# An antibody Fv against an asterid HMG box domain-containing protein

Target (residues unprefixed): MKPKKPPTAFFYFMEDFRKEYRDDNPDIKSMRDIGKACGEKWKTMAYEEKVMYYDIATEKRAEFDIAMTNFTKKKESGEFDEDDSQLEDDSDFDG

Starting Fv (chains H: and L:, each numbered sequentially): VH: QVQLVQSGAEVKKPGSSVKVSCKASGGTSKPVIFSWVRQAPGQGLEWMGRILTSKDHTNYAQKFQGRVTITADKSTSTAYMELSSLRSEDTAVYYCARDLLILVSSYTREEYWGQGTLVTVSS VL: DIQMTQSPSSVSASVGDRVTITCRASQGIGNNLAWYQQTPGKAPKLLIYAASSLQSGVPSRFSGSGSGTDFTLTISSLQPEDFATYYCQQTYSTPLTFGPGTKVDIK

Predicted structure:
Amino acid sequence: MKPKKPPTAFFYFMEDFRKEYRDDNPDIKSMRDIGKACGEKWKTMAYEEKVMYYDIATEKRAEFDIAMTNFTKKKESGEFDEDDSQLEDDSDFDG
Amino acid sequence: QVQLVQSGAEVKKPGSSVKVSCKASGGTSKPVIFSWVRQAPGQGLEWMGRILTSKDHTNYAQKFQGRVTITADKSTSTAYMELSSLRSEDTAVYYCARDLLILVSSYTREEYWGQGTLVTVSS
Amino acid sequence: DIQMTQSPSSVSASVGDRVTITCRASQGIGNNLAWYQQTPGKAPKLLIYAASSLQSGVPSRFSGSGSGTDFTLTISSLQPEDFATYYCQQTYSTPLTFGPGTKVDIK
């Protein structure tokens, strides 16, 4: 099975932001409003505040690269009998 | 007001392991970073590693890779640093620091330090 | 690893003096630099983050400047409680290395 692209640093930040937002605002009204606030915060954060999330994304990318290399080796050797026709999501955006 | 209380001083033999605890008063559900920094007698500060508690994600200085393990228990607001295969040059005061990630509101870092734990490695 | 240096290694100064400490990174780190104060027998205390941002509760006599590789901590009017060792730390990439420290002695 073809490895999936890992999430971006923003994704890992968004998980933490949403949890904190819900804890501070227990009467959550709108996921759209939370998402807007999350995106605006990320744009204003200093690199020092983001660095842990970049570190996580870098590690997951490295894991993906290794998995993709192994997949390519297996495909070249004919070990896969699976049709590789799945659409690949290549909408990858760094903030 | 947050206080970080570390476990007491330890005397260890070369080749053994030490596990230092660091308990934060006033728990939080927010993501925190626990960092470990050591200081040998008369020397400067040396960064060892950190853990982001929300992701259980660690980074270690390469010098300590394979010998250090940093963990956290969110239910007790406690971080741990374990250093194995101790040598005499590991004699130092070991500090923990906690940085609270305040993501929703806009303001500065809130960083607190423990009192330090002296680990003496002697034969 | 990014290496950090500091200058001077020590300084003796009088109360009221302006004290300037410099820190240099072995490669560009943008503004990803912190300054710490450590008094003997105590844990370090964060003074400045992001090169120039003053930490809450830190007196305004402390200021930081610089970017890239060269950074400065300034104490505009030295006070008796400022007797300490000062460390810079790069916060750009792991390991988050510290400088060797600058000891400030009060005359």

All structures and outcomes here come from a structural model and are plausible but untested predictions.

## CDR-H1 and the acidic helix

Design 1, H:Lys30Arg + H:Val104Leu + L:Tyr49Leu, was judged equivalent to the starting Fv in predicted binding. In CDR-H1, arginine kept the lysine's salt bridge to Asp24 and added one to Asp23. In CDR-H3, leucine lost the valine's hold on Phe17, Glu20 and Tyr21, while the framework residue L:49 had hardly touched the target. Gains and losses may have cancelled, and the starting Fv remained the working design.

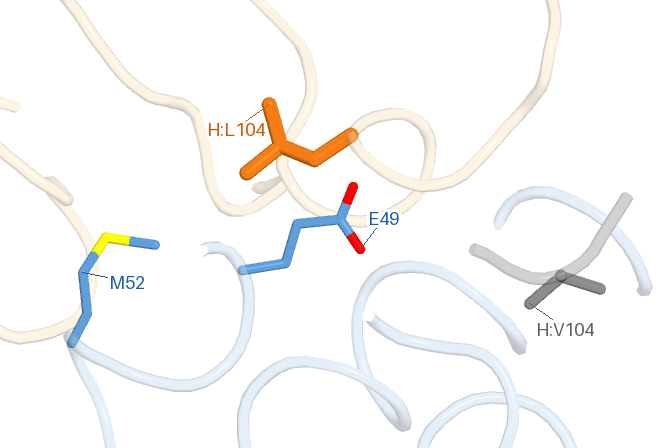
H:Val104Leu near Glu49 and Met52, with the earlier binder overlaid on the new pose (old side chain gray, new orange, target blue). These views use one predicted model apiece and draw its polar contacts as dashes; only those that persist from model to model count as bonds in the text.

Design 2, H:Ser29Asp + H:Lys30Arg + H:Pro31His + H:Arg109Asn, was predicted to harm binding. The model could not place it reliably. Aspartate at H:29, where serine had hydrogen-bonded to Asp23, may have introduced repulsion, and asparagine could not reproduce the salt bridge from H:Arg109 to Glu48.

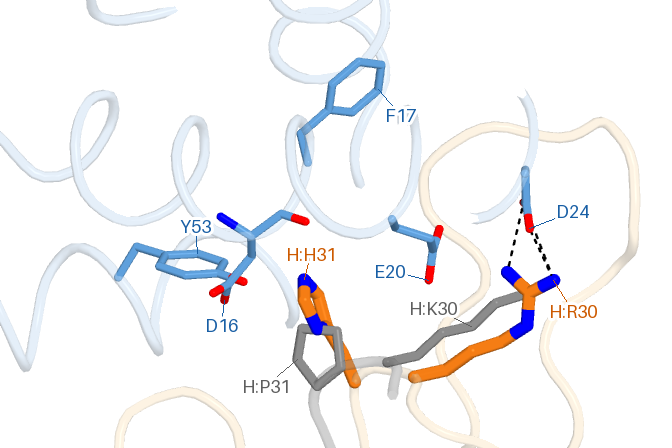
H:Pro31His and H:Lys30Arg with Asp16, Phe17, Glu20 and Asp24.

Design 3, H:Lys30Arg + H:Leu103His + H:Tyr107Phe + L:Thr94Leu, was neither a gain nor a loss in modelled binding. Histidine kept the backbone hydrogen bond to Glu20 but gave up the leucine's packing against Phe13, Asp16, Phe17 and Glu20. H:Phe107 reached Thr44, perhaps compensating. H:Arg30 merely reproduced the lysine's contacts, and L:Leu94 made no lasting ones.

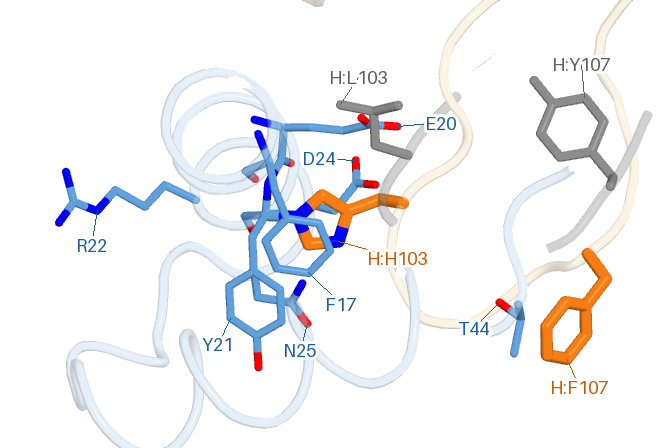
H:Leu103His and H:Tyr107Phe with Phe17, Glu20, Tyr21 and Thr44.

Design 4, H:Lys30Arg + H:Lys55His, was predicted to be an improved binder and became the working design. Arginine, whose broad charged tip can span neighboring carboxylates, now paired with Glu20 and Asp23 instead of Asp24. In CDR-H2, histidine surrendered the lysine's salt bridges to Glu15 and Asp16, but lay against Tyr12, Glu15 and Ile56 and hydrogen-bonded to Asp16 and the Tyr12 backbone. A compact polar ring may suit this mixed surface, although neither edit was tested alone.

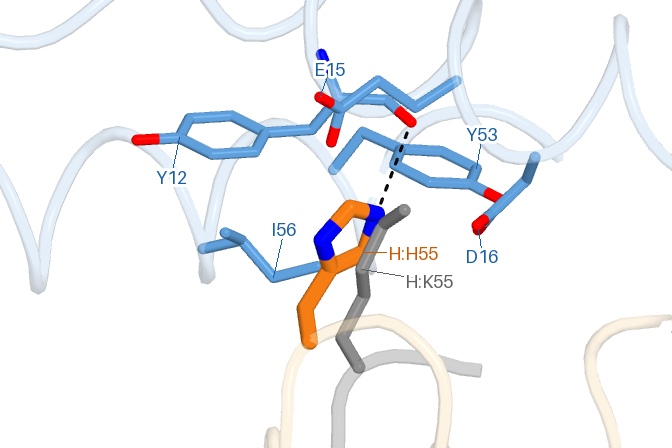
H:Lys55His with Tyr12, Glu15, Asp16 and Ile56.

## CDR-H3 and the neighboring loops

Design 5, H:Arg30Glu + H:Ile33Met + H:His57Asn + H:Val104Leu, was very harmful to predicted binding, and no dependable pose emerged. Reversing the charge that faced Glu20 and Asp23 was a likely liability. The edits also removed the H:His57 ring from Met52, Asp55 and Ile56, so the cause remained uncertain.

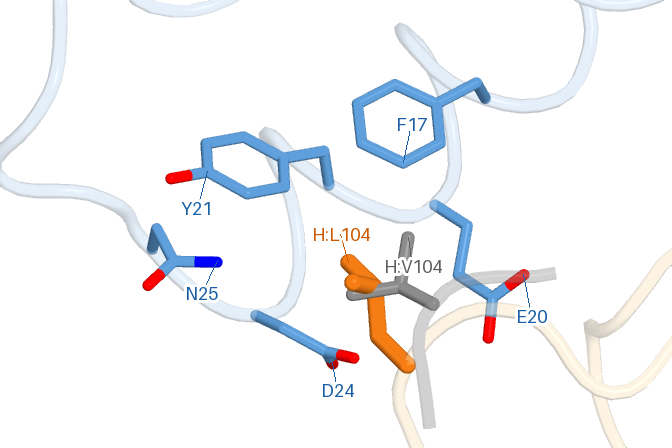
H:Val104Leu with Phe17, Glu20 and Tyr21.

Design 6, H:Ser54His + H:Val104Asn, was a large step backward in modelled binding, again without a trustworthy pose. The small H:Ser54 had hydrogen-bonded to Asp16, where a ring might not fit. Asparagine, being polar, may have been a poor substitute for valine against Phe17 and Tyr21.

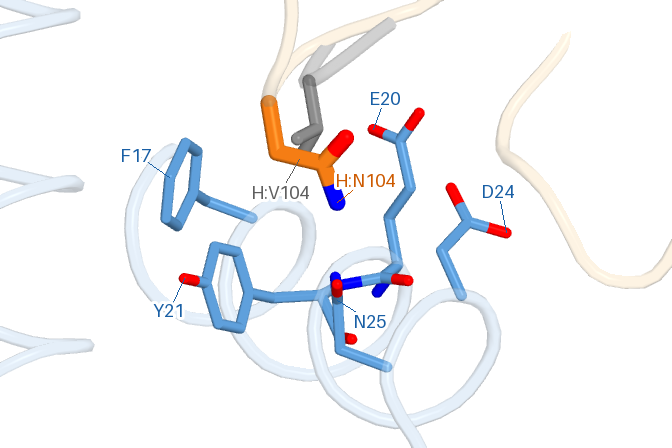
H:Val104Asn with Phe17, Glu20 and Tyr21.

Design 7, H:Pro31Leu + H:His55Ile + H:Ser105Tyr, was judged a badly impaired binder by the model, which left its placement unresolved. Isoleucine has no side-chain group to hydrogen-bond with Asp16. Replacing the proline that rested on Asp16 and Lys19 may also have loosened CDR-H1. H:Ser105 had bonded to Glu20 only through the backbone.

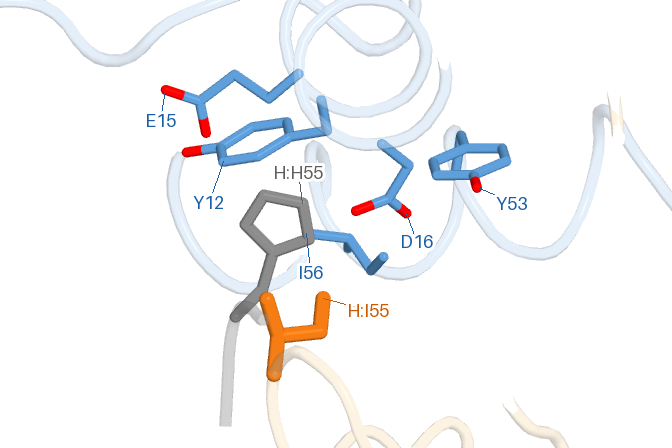
H:His55Ile with Tyr12, Glu15, Asp16 and Ile56.

Design 8, H:Leu103Trp + H:Val104Ala, was inconsequential for predicted binding. Tryptophan kept Phe13 and Phe17, extended to Met45, Glu49, Met52 and Tyr53, and hydrogen-bonded to Tyr53, though it lost contact with Asp16 and Lys41. Alanine preserved the valine's contacts. The site evidently had room for a large ring, but broader contact brought no net benefit, and the edits were dropped.

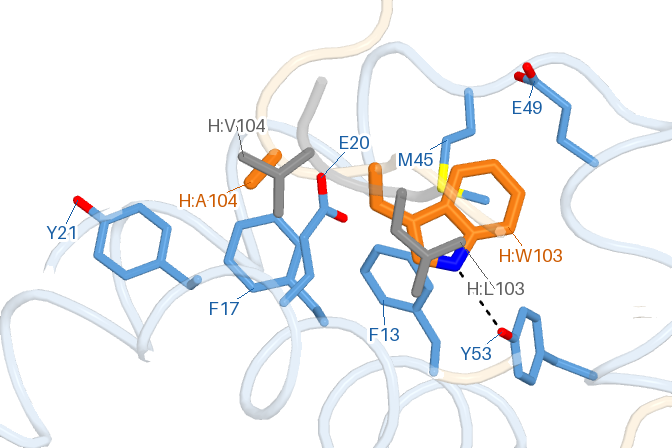
H:Leu103Trp and H:Val104Ala with Phe13, Phe17, Tyr21, Met45 and Tyr53.

Design 9, H:Leu101Lys + H:Ser105Tyr + L:Tyr92Leu, improved on the working design in predicted binding and replaced it. The edited residues explained little: H:Lys101 left Asp16 and only grazed Glu20, H:Tyr105 exchanged a backbone bond to Glu20 for a faint touch on Asp24, and L:Leu92 rested on Glu48 as tyrosine had. The gain may have been indirect, since H:Leu52 and H:Leu103 now reached Tyr53 and the H:Ile102 backbone bonded to Glu20.

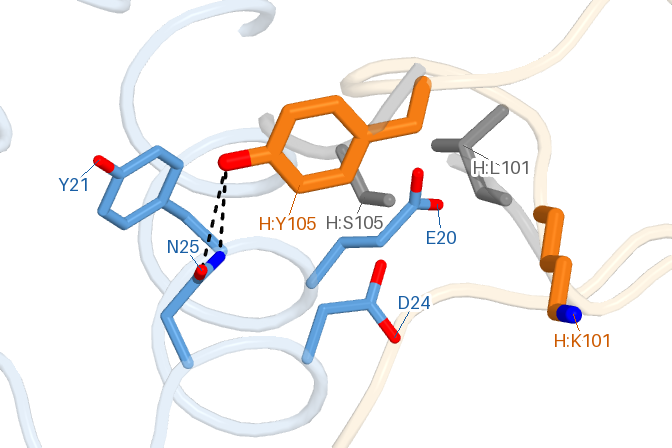
H:Leu101Lys and H:Ser105Tyr near Glu20, Tyr21 and Asp24, with the earlier binder overlaid on the new pose.

## CDR-H2 and the adjoining surface

Design 10, H:His55Phe + H:His57Phe, was predicted to be an impaired binder. Both new rings still packed, H:Phe55 against Tyr12, Asp16 and Ile56, and H:Phe57 against Met52, Asp55 and Ile56. However, the histidines' hydrogen bonds to Asp16 and Glu59 vanished. Ring shape alone appeared insufficient beside these carboxylates.

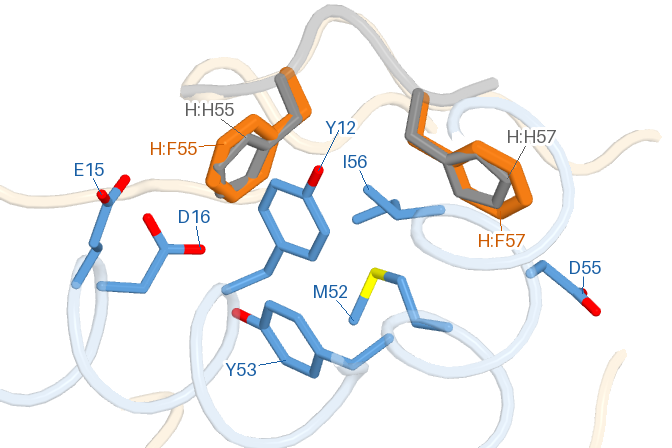
H:His55Phe and H:His57Phe with Tyr12, Asp16, Asp55 and Ile56.

Design 11, H:Pro31Tyr + H:Ile102Lys + L:Asn32His, severely harmed modelled binding. Tyrosine kept Lys19 but lost the proline's contacts with Asp16 and Glu20. The H:102 backbone bond to Glu20 disappeared, as did the salt bridge from H:Arg30 to that residue, while L:32 stayed clear of the target. Added positive charge apparently could not offset a disturbed fit around Glu20.

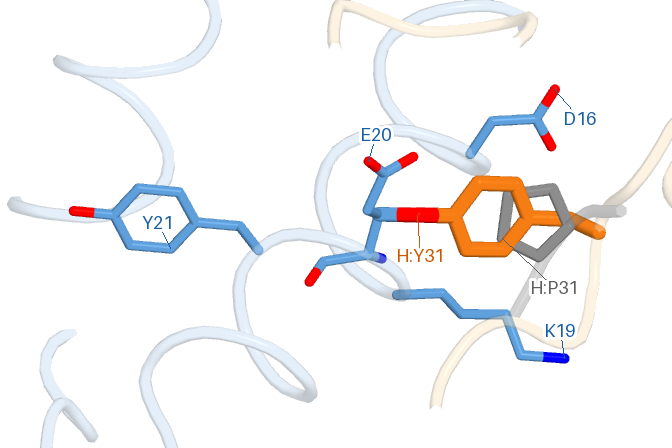
H:Pro31Tyr with Asp16, Lys19 and Glu20.

Design 12, H:Ile33Val + H:Leu52Phe, fell far behind the working design in predicted binding. The shorter valine no longer reached Met52, and phenylalanine kept Met52 but lost Tyr53. CDR-H3 suffered too, with H:Ile102 releasing Glu20 and H:Val104 leaving Tyr21. This hydrophobic patch seemed to depend on shape as well as nonpolar character.

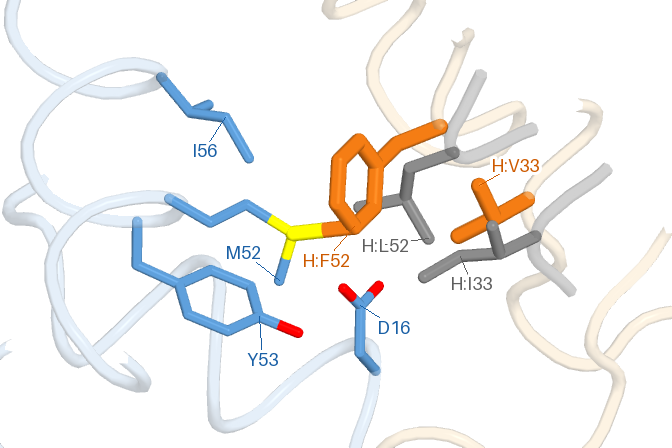
H:Leu52Phe and H:Ile33Val with Met52, Tyr53 and Ile56.

Design 13, H:Arg30Lys + H:Ile33Tyr + H:Leu52His + H:Val104Asn, was predicted to be a much poorer binder and could not be positioned with confidence. Lysine preserved the charge at H:30. The likelier problems were polar rings replacing the aliphatic pair on Met52 and an amide replacing the valine beside Phe17 and Tyr21.

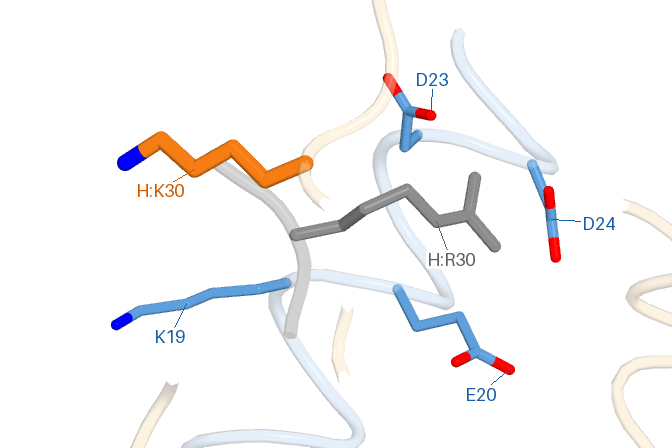
H:Arg30Lys with Glu20, Asp23 and Asp24, with the variant overlaid on the earlier design's pose.

Design 14, H:Pro31Phe + H:Asn59Arg + H:Leu100Tyr, did major harm to computed binding. H:Arg59 formed new salt bridges to Asp55 and Glu59, but H:Phe31 lost Asp16 and H:Tyr100 found no stable partner. Meanwhile H:Arg30 lost its salt bridge to Glu20 and its packing on Glu20 and Asp23. As in design 11, a ring at H:31 may have displaced the adjacent arginine.

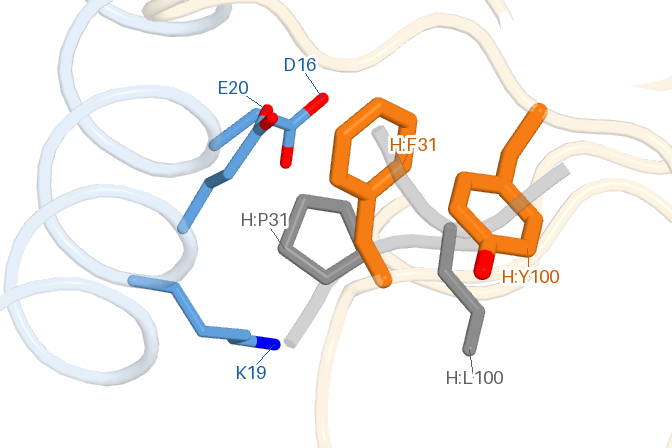
H:Pro31Phe and H:Leu100Tyr with Asp16, Lys19 and Glu20.

## The contacts around Glu20 and Ile56

Design 15, H:Ile33Asn + H:Ile102Val + H:Leu103Arg + H:Ser106Gly, was a large setback in predicted binding. H:Arg103 lost the leucine's packing against Phe13, Asp16, Phe17 and Tyr53, suggesting that a charged side chain suited this largely aromatic site poorly. The backbone bonds from H:102 and H:103 to Glu20 both went. H:Asn33 left Met52, although H:Val102 now touched it, and H:106 lost a marginal contact with Lys41.

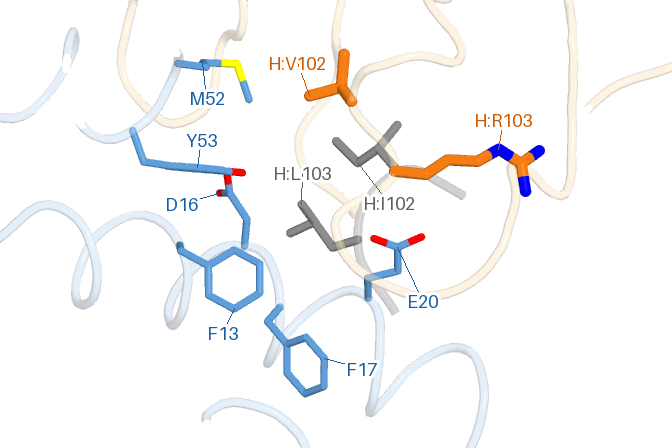
H:Leu103Arg and H:Ile102Val with Phe13, Phe17, Glu20, Met52 and Tyr53.

Design 16, H:His57Leu + H:Ile102Asn, was modelled as a severely impaired binder. Leucine packed against Met52, Asp55 and Ile56 but could not hydrogen-bond to Glu59. Asparagine lost the backbone bond to Glu20. Because any residue offers that backbone group, the isoleucine side chain had perhaps been holding the loop in place.

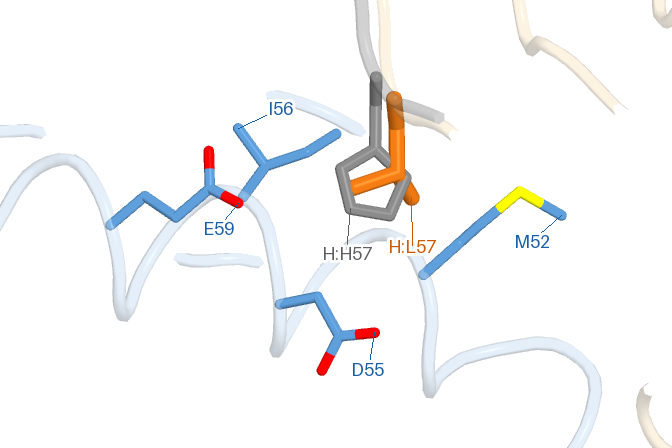
H:His57Leu with Met52, Asp55, Ile56 and Glu59.

Design 17, H:Leu100Asn + H:Leu103Thr + H:Ser106Gln + H:Tyr107Ser, was beneficial for predicted binding and became the working design. Threonine kept the leucine's packing and backbone bond, and its hydroxyl added a hydrogen bond to Glu20. The longer H:Gln106 lay against Lys41 and Glu49, and the H:Val104 backbone bonded to Lys41. H:100 and H:107 remained peripheral. Adding polar contacts while preserving packing plausibly explained the gain, though no edit was isolated.

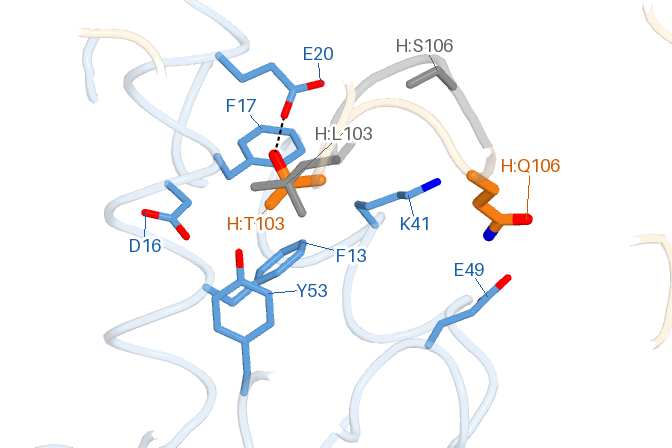
H:Leu103Thr and H:Ser106Gln with Phe13, Phe17, Glu20, Lys41 and Glu49.

Design 18, H:Arg30Asn + H:His55Asn + L:Leu92Asn, was a large step backward in predicted binding and yielded no reliable pose. Asparagine can hydrogen-bond, but it lacks the charge H:Arg30 had offered Glu20, Asp23 and Asp24, the ring H:His55 had laid against Tyr12 and Ile56, and the nonpolar surface L:Leu92 had presented to Glu48.

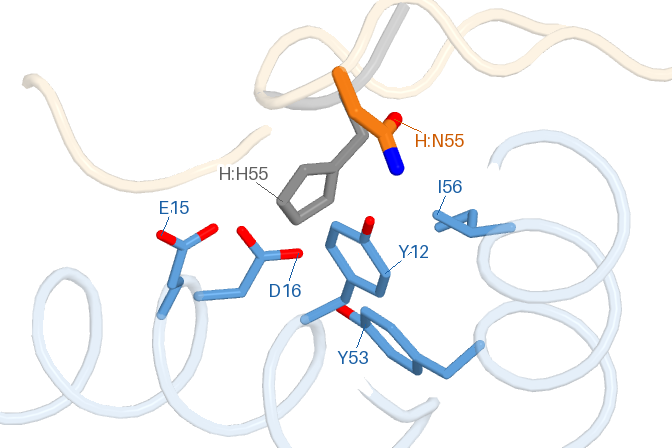
H:His55Asn with Tyr12, Glu15, Asp16 and Ile56, with the variant overlaid on the earlier design's pose.

## What the target wants from a binder

Design 17, which also carried the edits of designs 4 and 9, was the best overall. It had a confidently modelled interface and far better predicted binding than the starting Fv.

Final Fv: VH: QVQLVQSGAEVKKPGSSVKVSCKASGGTSRPVIFSWVRQAPGQGLEWMGRILTSHDHTNYAQKFQGRVTITADKSTSTAYMELSSLRSEDTAVYYCARDNKITVYQSTREEYWGQGTLVTVSS VL: DIQMTQSPSSVSASVGDRVTITCRASQGIGNNLAWYQQTPGKAPKLLIYAASSLQSGVPSRFSGSGSGTDFTLTISSLQPEDFATYYCQQTLSTPLTFGPGTKVDIK

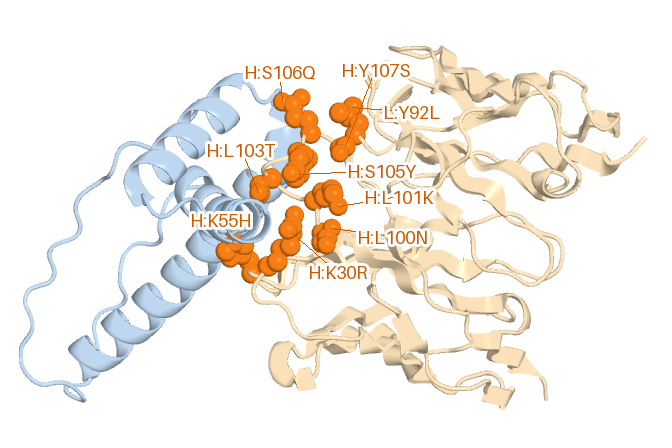
The final complex, with the target pale blue, the binder pale orange and side chains that differ from the start as orange spheres.

Because edits came in groups, individual preferences remained inferences. The predictions favored a positive charge at H:30, preferably arginine, facing Glu20, Asp23 and Asp24, with compact proline beside it at H:31. They favored H:Ile33 and H:Leu52 on the Met52 patch, a small hydrogen-bonding residue at H:54, and histidines at H:55 and H:57 that both packed on Ile56 and bonded to Asp16 and Glu59, respectively.

In CDR-H3, they favored backbone bonds from H:102 through H:104 to Glu20, with isoleucine at H:102. H:103 tolerated several side chains, but the best design used threonine for both aromatic contact and hydrogen bonding. A small nonpolar residue suited H:104, and glutamine at H:106 reached Lys41 and Glu49.

The predictions disfavored acidic residues at H:29 or H:30, bulk at H:31, rings at H:52, purely nonpolar replacements for the histidines, arginine at H:103 and asparagine at H:104. New contacts elsewhere did not rescue designs that disturbed the network around Glu20.